Researcher: The target is an ATP-binding protein from Streptomyces, and the binder is a nanobody.

Target sequence: MRGVPARAAEARNFVHDLLHRTASPVDDLALVDALLVTTELVTNAQRHAGGLTGFTARIVDGYLELAVEDGSEHCPTAPAPRRPGTTGGYGWPLIQRLARTVDIALTATGKTIRVTLPL

Starting nanobody: QVQLQESGGGLEQAGDSLRLSCAASGLTDDSYTMGWFRQAPGKEREFVAYIYISGGTTYYTNSVKGRFTISRDNAKNTVYLQMNSLKPEDTAVYYCARQKEPSLSEKESRYAYWGQGTQVTVSS

A model of the two together, with the target as the first chain:
């Protein structure tokens, strides 16, 4: 999957920069969770949906809002069975466990997955 | 108020290089995404490249990847598009644009501020 690690790293850097610029200190666990969810959202968009077309992050009312856009109208489902010995998260279920809200909207050219996380 | 001014357009032959500049004024924050878009005659305006100013992250549409480079001059509040190995299909009016809220997005709707455009013409 060419480009997937680079796009996730770019998004993580964007989120890290955003959270670093906030006036209030962000808890270390909240930062780790934000970066994990960012990685899973971007990786999902790159792997399954014909590529990431947009990524946004902003702080709204003390929550981090993340959104990914891609070119697929297919909604995320339960992940395929993990192969033995791999480390890493259970993509979509991890997002659902860590997120306060998850919203999926179909667009004319694909979909947007919007997630909020507590800070 | 944010103001954007493109310059550097012109007439080139296929295979040549050209550098476009976008000078920005009225900025009060250094956390922006700036982009280049282009519009060929009879076509819709399309994304070319963006740069997230604070982090230096860049992204390119596939048709220009490897030929075009977007960059920023730290001191001049100016974004550049270096266009190498020009092709006739690169002929277009080139616009620079800035997002109101920064994002990593190629979507035109994310860009709130636009220059007037500069013409690039590439002959075979």
């Amino acid at each position: 999957m060419r480009g997937v690690p680079a796009r996730a790293a770019e998004a993580r850097n964007f989120v890290h920069d955003l959270l670093h610029r906030t006036a209030s200190p962000v808890d270390d666990l909240a930062l780790v969770d934000a970066l994990l969810v960012t990685t899973e959202l971007v990786t999902n968009a790159q792997r399954h949906a014909g590529g990431l077309t947009g990524f946004t992050a902003r702080i709204v009312d003390g929550y981090l809002e993340l959104a990914v856009e891609d070119g697929s109208e297919h909604c995320p489902t339960a992940p395929a069975p993990r192969r033995p010995g791999t480390t890493g998260g259970y993509g979509w279920p991890l997002i659902q466990r860590l997120a306060r809200t998850v919203d999926i909207a179909l667009t004319a050219t694909g979909k947007t997955i919007r997630v909020t996380l507590p800070l | 108020q944010v103001q954007l001014q493109e310059s550097g357009g012109g007439l080139e032959q296929a295979g040549d290089s050209l550098r476009l500049s976008c000078a920005a004024s009225g900025l009060t924050d250094d956390s922006y995404t700036m982009g280049w878009f282009r519009q060929a005659p009879g076509k819709e305006r399309e994304f070319v490249a963006y740069i997230y100013i604070s982090g230096g992250t860049t992204y390119y549409t596939n048709s220009v990847k490897g030929r075009f480079t977007i960059s920023r001059d730290n001191a001049k509040n100016t974004v550049y598009l270096q266009m190498n190995s020009l092709k006739p299909e690169d002929t277009a009016v080139y616009y620079c644009a800035r997002q109101k809220e920064p994002s990593l997005s190629e979507k035109e709707s994310r860009y709130a501020y636009w220059g007037q455009g500069t013409q690039v013409t590439v002959s075979s």

Where is the site?

Modeller: It spans a target helix bearing Arg7, Glu10, Asn13, Phe14, Asp17 and Arg21, and strands that include Thr53 to Arg58 and Glu69. The nanobody's CDR1 and CDR2 face the helix, while CDR3 reaches both helix and strands. Numbering is sequential along each chain, with no antibody scheme. All structures and outcomes here are computed, and none is confirmed by experiment.

Researcher: The first trial pairs S31G in CDR1 with G55R in CDR2. What happens?

Modeller: The pair is predicted to be beneficial, so this becomes the parent, the design that the next mutations build on. Gly55 has no lasting contact, whereas Arg55 rests against and hydrogen-bonds to target Asn13 and forms a salt bridge with target Asp17. Position 31 only grazes the helix before and after. Elsewhere, binder Tyr50 and Ser105 gain hydrogen bonds, while binder Ser54 loses its bond to target Arg21. The new charge pairing plausibly helps, but this trial cannot separate the mutations.

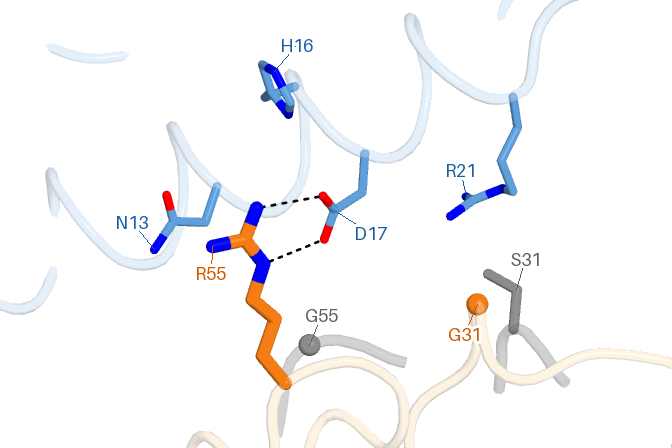
G55R and S31G near target Asn13, His16, Asp17 and Arg21, with old side chains gray, new ones orange and target residues blue. Throughout, dashed lines are the polar contacts of just the one model drawn; the text follows the consensus of the predictions, so the two can differ.

Researcher: What about P102R, K107L and R110Y together in CDR3?

Modeller: They are predicted to boost binding, and all are kept. Arg102 retains proline's contact with target Phe14, reaches Leu18 and adds a backbone hydrogen bond with Ala57, despite nearing the positive Arg21. Leu107 gives up lysine's hydrogen bond to target Thr109 and lies against Thr53 as well as Glu69. Tyr110 trades a salt bridge with target Glu69 for a hydrogen bond and removes a positive charge near target Arg114. Better strand pairing may contribute, since proline lacks a backbone NH, but no mutation can be singled out.

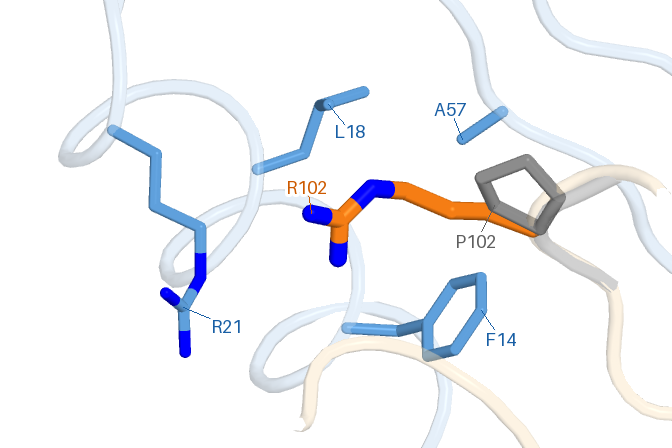
P102R with target Phe14, Leu18, Arg21 and Ala57.

Researcher: And S54A in CDR2?

Modeller: It is computed to be favorable and joins the parent. Serine and alanine both only brush target Asp17 and Arg21, so the contacts do not explain the gain.

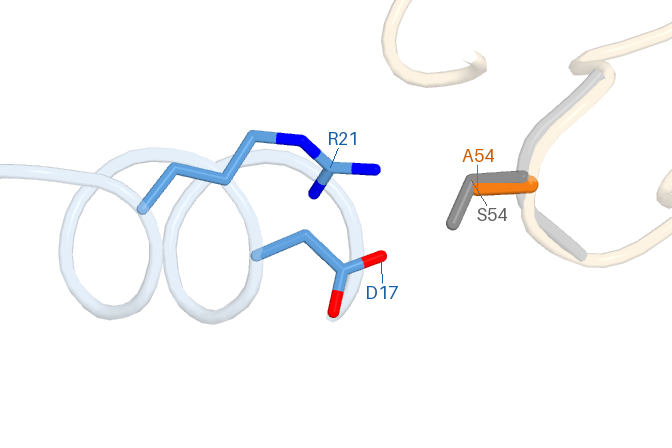
S54A beside target Asp17 and Arg21.

Researcher: How does S109E in CDR3 fare?

Modeller: This variant is expected to be a weaker binder, so serine stays. Ser109 has no persistent contact, while glutamate brings a negative charge near target Glu69. Repulsion is the likely cost.

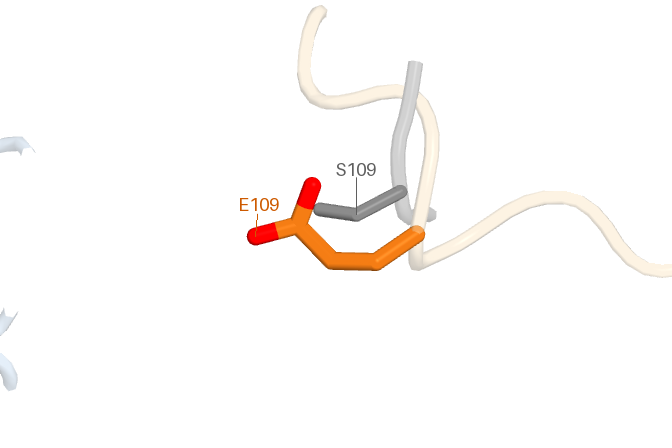
S109E, with no target residue close enough to be drawn.

Researcher: What does S103N do in the same loop?

Modeller: It is predicted to be strongly deleterious and is dropped. Both residues sit against target Thr56, but hydrogen bonds disappear elsewhere: binder Tyr50 to target Arg7, binder Arg55 to target Asn13, and the backbone link from binder Glu106 to target Thr53. The larger amide may shift the loop along the strand.

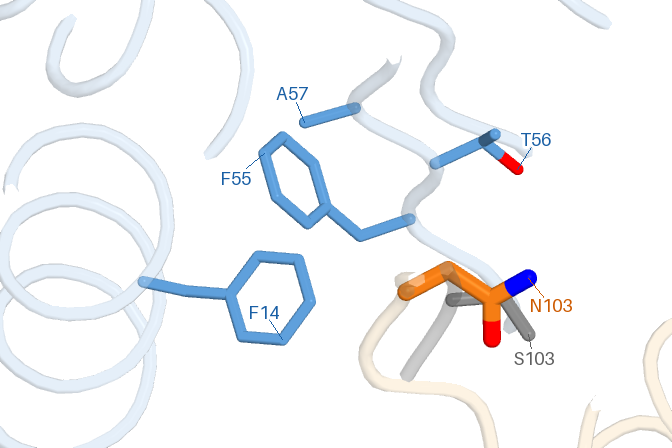
S103N among target Phe14, Phe55, Thr56 and Ala57.

Researcher: And the neighboring mutation, L104R?

Modeller: It is predicted to diminish binding sharply, and the parent stands. Leu104 nestles against target Glu10, Phe14 and Phe55 and pairs its backbone with that of Phe55. The arginine variant cannot be placed reliably, so its contacts are unknown. A long, charged side chain probably suits this largely aromatic patch poorly.

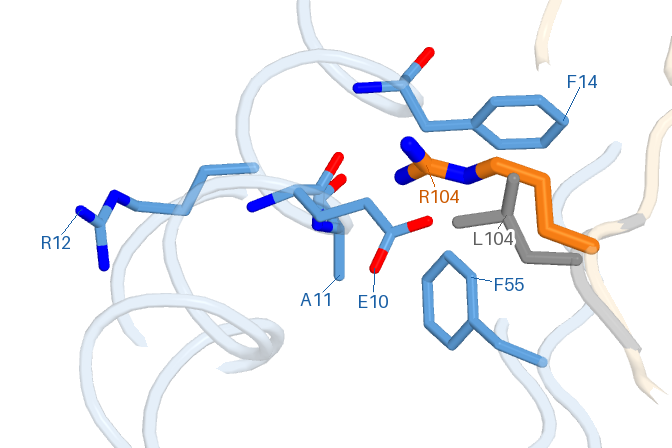
L104R laid onto the parent's pose, with target Glu10, Ala11, Arg12, Phe14 and Phe55.

Researcher: Back in CDR2, what comes of Y50G?

Modeller: It is computed to be highly unfavorable, so tyrosine remains. Tyr50 hydrogen-bonds to target Arg7 and Glu10, and glycine has no side chain to reach them. Binder Tyr59 also loses its packing against target Arg7, as does binder Glu106 against target Thr53, suggesting that Tyr50 helps seat the wider interface.

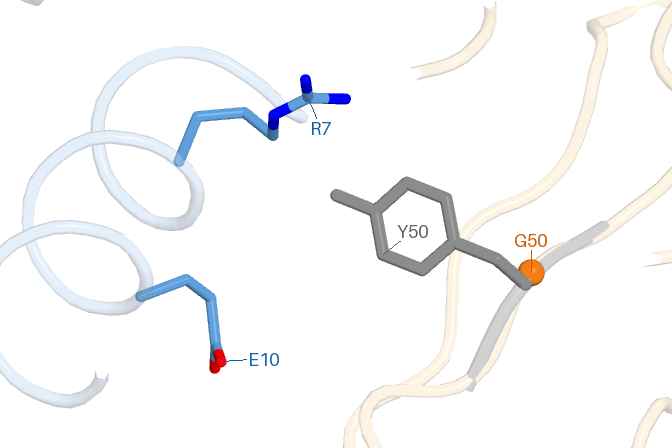
Y50G with target Arg7 and Glu10.

Researcher: Suppose Y52F in CDR2 is combined with R102G and S105Q in CDR3.

Modeller: That design is expected to be a much weaker binder and is set aside. In the parent, Tyr52 hydrogen-bonds to target Asp17, Arg102 lies against target Phe14, and Ser105 hydrogen-bonds to the backbone of target Thr53. The variant has no dependable modelled arrangement. The missing tyrosine hydroxyl, a more flexible loop or the longer glutamine could each be responsible.

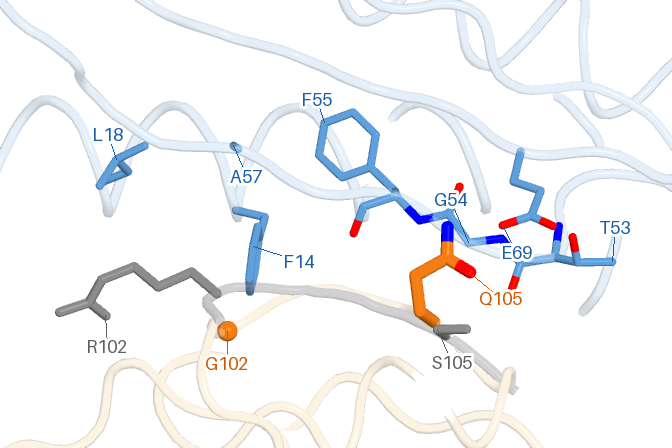
R102G and S105Q laid onto the parent's pose, near target residues including Phe14, Thr53 and Ala57.

Researcher: What is the effect of D30Q in CDR1?

Modeller: It is predicted to be deleterious, and aspartate is retained. Asp30 forms a salt bridge with target Arg21, which the neutral glutamine merely skims. Binder Tyr50 also loses its hydrogen bond to target Arg7. A negative charge seems useful at this end of the helix.

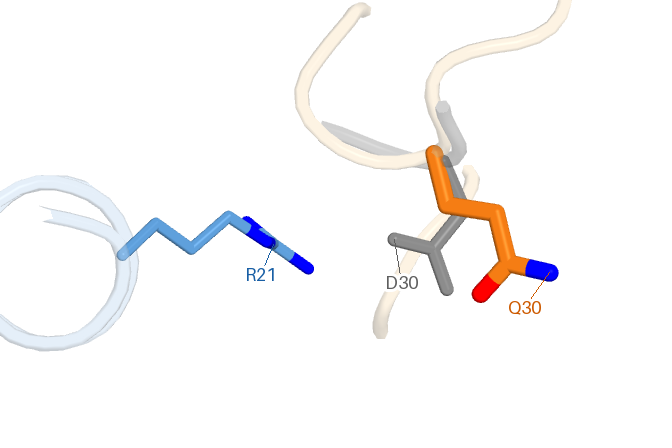
D30Q beside target Arg21.

Researcher: How about S103L in CDR3?

Modeller: Binding is predicted to diminish greatly, so the parent is unchanged. Ser103 fits against target Thr56, while the leucine variant yields no trustworthy pose. Since polar asparagine and nonpolar leucine both fare badly, limited room is a reasonable inference.

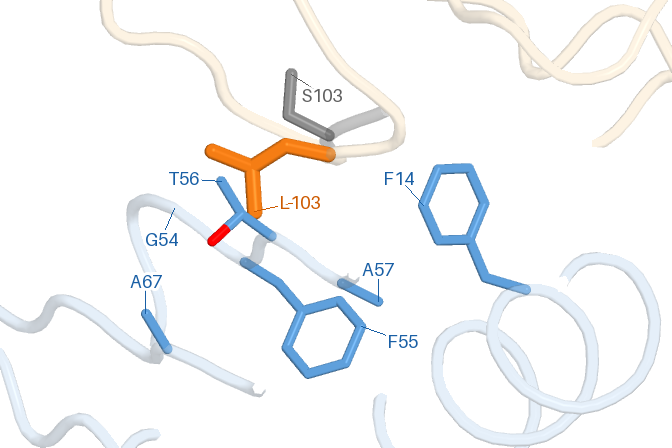
S103L laid onto the parent's pose, with target Phe14, Gly54, Phe55, Thr56, Ala57 and Ala67.

Researcher: Further along that loop, what does L107F give?

Modeller: It is computed to be unfavorable, and leucine stays. Leu107 touches target Thr53 and Glu69, but phenylalanine keeps only Thr53. Neighboring binder Glu106 loses its packing and backbone bond with target Thr53, and binder Tyr50 its bond to target Arg7. The rigid ring may nudge the loop away from the strand.

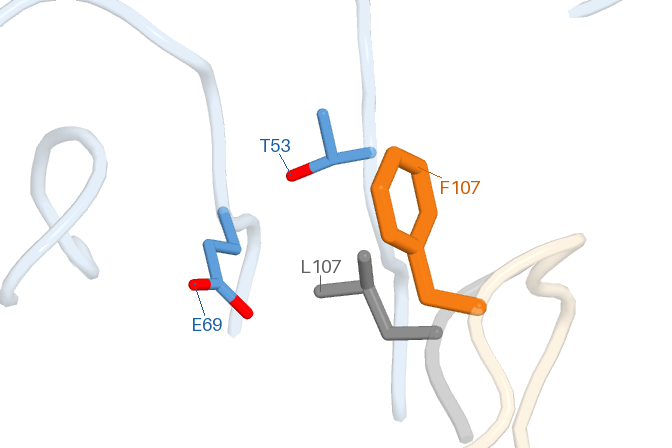
L107F with target Thr53 and Glu69.

Researcher: What if D30Y in CDR1 comes with R55Q in CDR2?

Modeller: The combination is predicted to be severely deleterious and is not kept. Tyr30 has no stable contact in place of the salt bridge to target Arg21. Gln55 still lies against target Asn13 and hydrogen-bonds to its backbone, but the salt bridge to Asp17 is gone. Losing charge pairing at both positions probably explains the drop, though their shares are unknown.

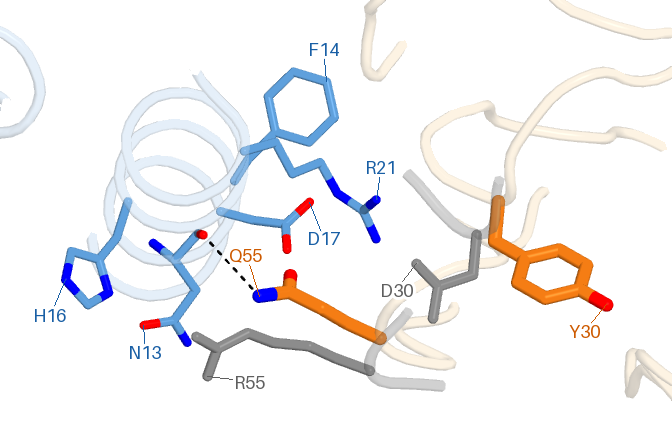
R55Q and D30Y with target Asn13, Phe14, His16, Asp17 and Arg21.

Researcher: G31S restores the starting residue in CDR1. What follows?

Modeller: The reversion is expected to give a weaker binder, so Gly31 is carried forward. Glycine only grazes target Phe14 and Arg21, whereas serine presses against Arg21. Binder Glu101 gains contact with target Thr56, but binder Glu106 loses its packing and backbone bond with target Thr53. This isolates a benefit of glycine in the present parent, perhaps because its small size lets the loops settle better.

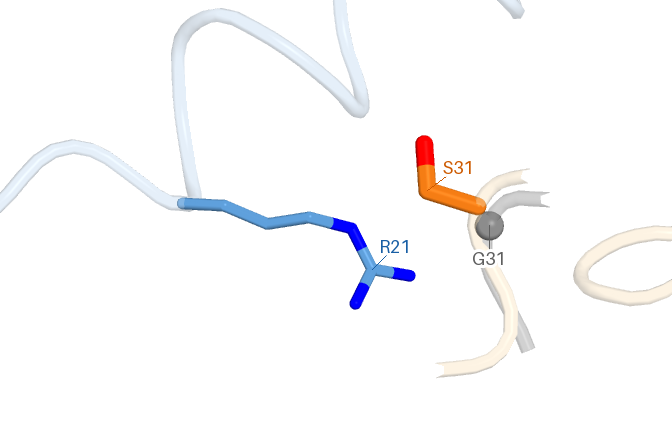
G31S beside target Arg21.

Researcher: What is the prediction for Y52R in CDR2?

Modeller: It is computed to be very unfavorable and is discarded. Tyr52 lies against target Phe14 and Asp17 and hydrogen-bonds to the latter. Arginine could in principle pair with that aspartate, but no reliable placement emerges. The position appears to suit an aromatic ring with a polar tip.

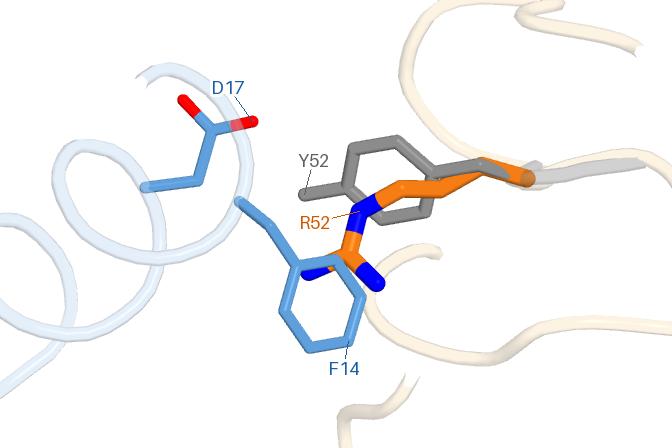
Y52R laid onto the parent's pose, with target Phe14 and Asp17.

Researcher: And R55F in the same loop?

Modeller: It is predicted to diminish binding, so arginine remains. Phenylalanine rests on target Asn13 and Asp17 but can supply neither the hydrogen bond nor the salt bridge. Packing alone apparently does not replace those interactions, which is consistent with the glutamine-containing variant.

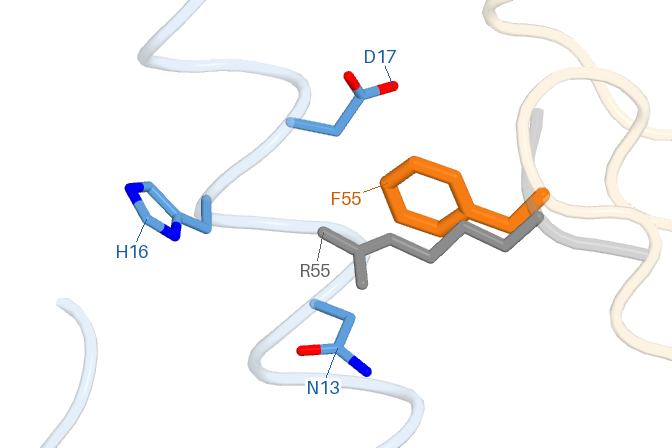
R55F with target Asn13, His16 and Asp17.

Researcher: What about Q99D, at the start of CDR3?

Modeller: It is predicted to be beneficial and is kept. Gln99 scarcely reaches target Phe14, and Asp99 has no consistent target contact, so direct contacts leave this gain unexplained.

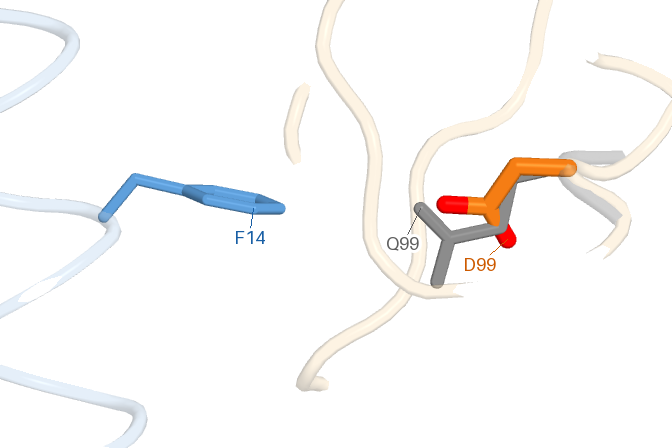
Q99D with target Phe14.

Researcher: Which design comes out best overall?

Modeller: The one carrying S31G, S54A, G55R, Q99D, P102R, K107L and R110Y. It is expected to be a much stronger binder than the starting nanobody, and its interface is modelled with confidence.

Its sequence is: QVQLQESGGGLEQAGDSLRLSCAASGLTDDGYTMGWFRQAPGKEREFVAYIYIARGTTYYTNSVKGRFTISRDNAKNTVYLQMNSLKPEDTAVYYCARDKERSLSELESYYAYWGQGTQVTVSS

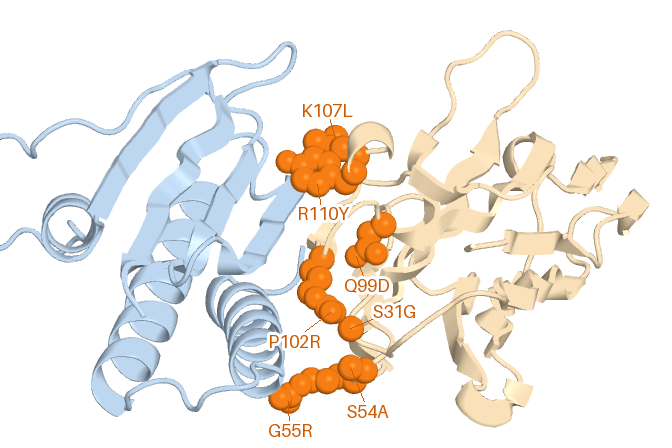
The whole final complex, with the target pale blue, the binder pale orange and side chains that differ from the start as orange spheres.

Researcher: So what does this target want from a binder?

Modeller: Along the helix, the predictions favor complementary charges and tyrosines. Binder Asp30 pairs with target Arg21, and binder Arg55 with target Asp17. Binder Tyr50 hydrogen-bonds to target Arg7 and Glu10, while binder Tyr52 covers target Phe14 and bonds to Asp17. Between helix and strand, they favor hydrophobic binder Leu104 against target Phe14 and Phe55.

Along the strand, they favor a CDR3 whose backbone pairs through Arg102, Leu104 and Glu106 with target Ala57, Phe55 and Thr53, respectively. Binder Ser103 stays small, while Leu107 and Tyr110 lie against target Glu69, and binder Glu101 forms a salt bridge with target Arg58. At the margins, binder Gly31, Ala54 and Asp99 are preferred, for less clear reasons.

In the binder, the predictions argue against larger residues at 103, phenylalanine at 107, arginine at 52 or 104, stripping the side chain from 50, neutralizing 30 or 55, and placing a negative charge at 109 near target Glu69.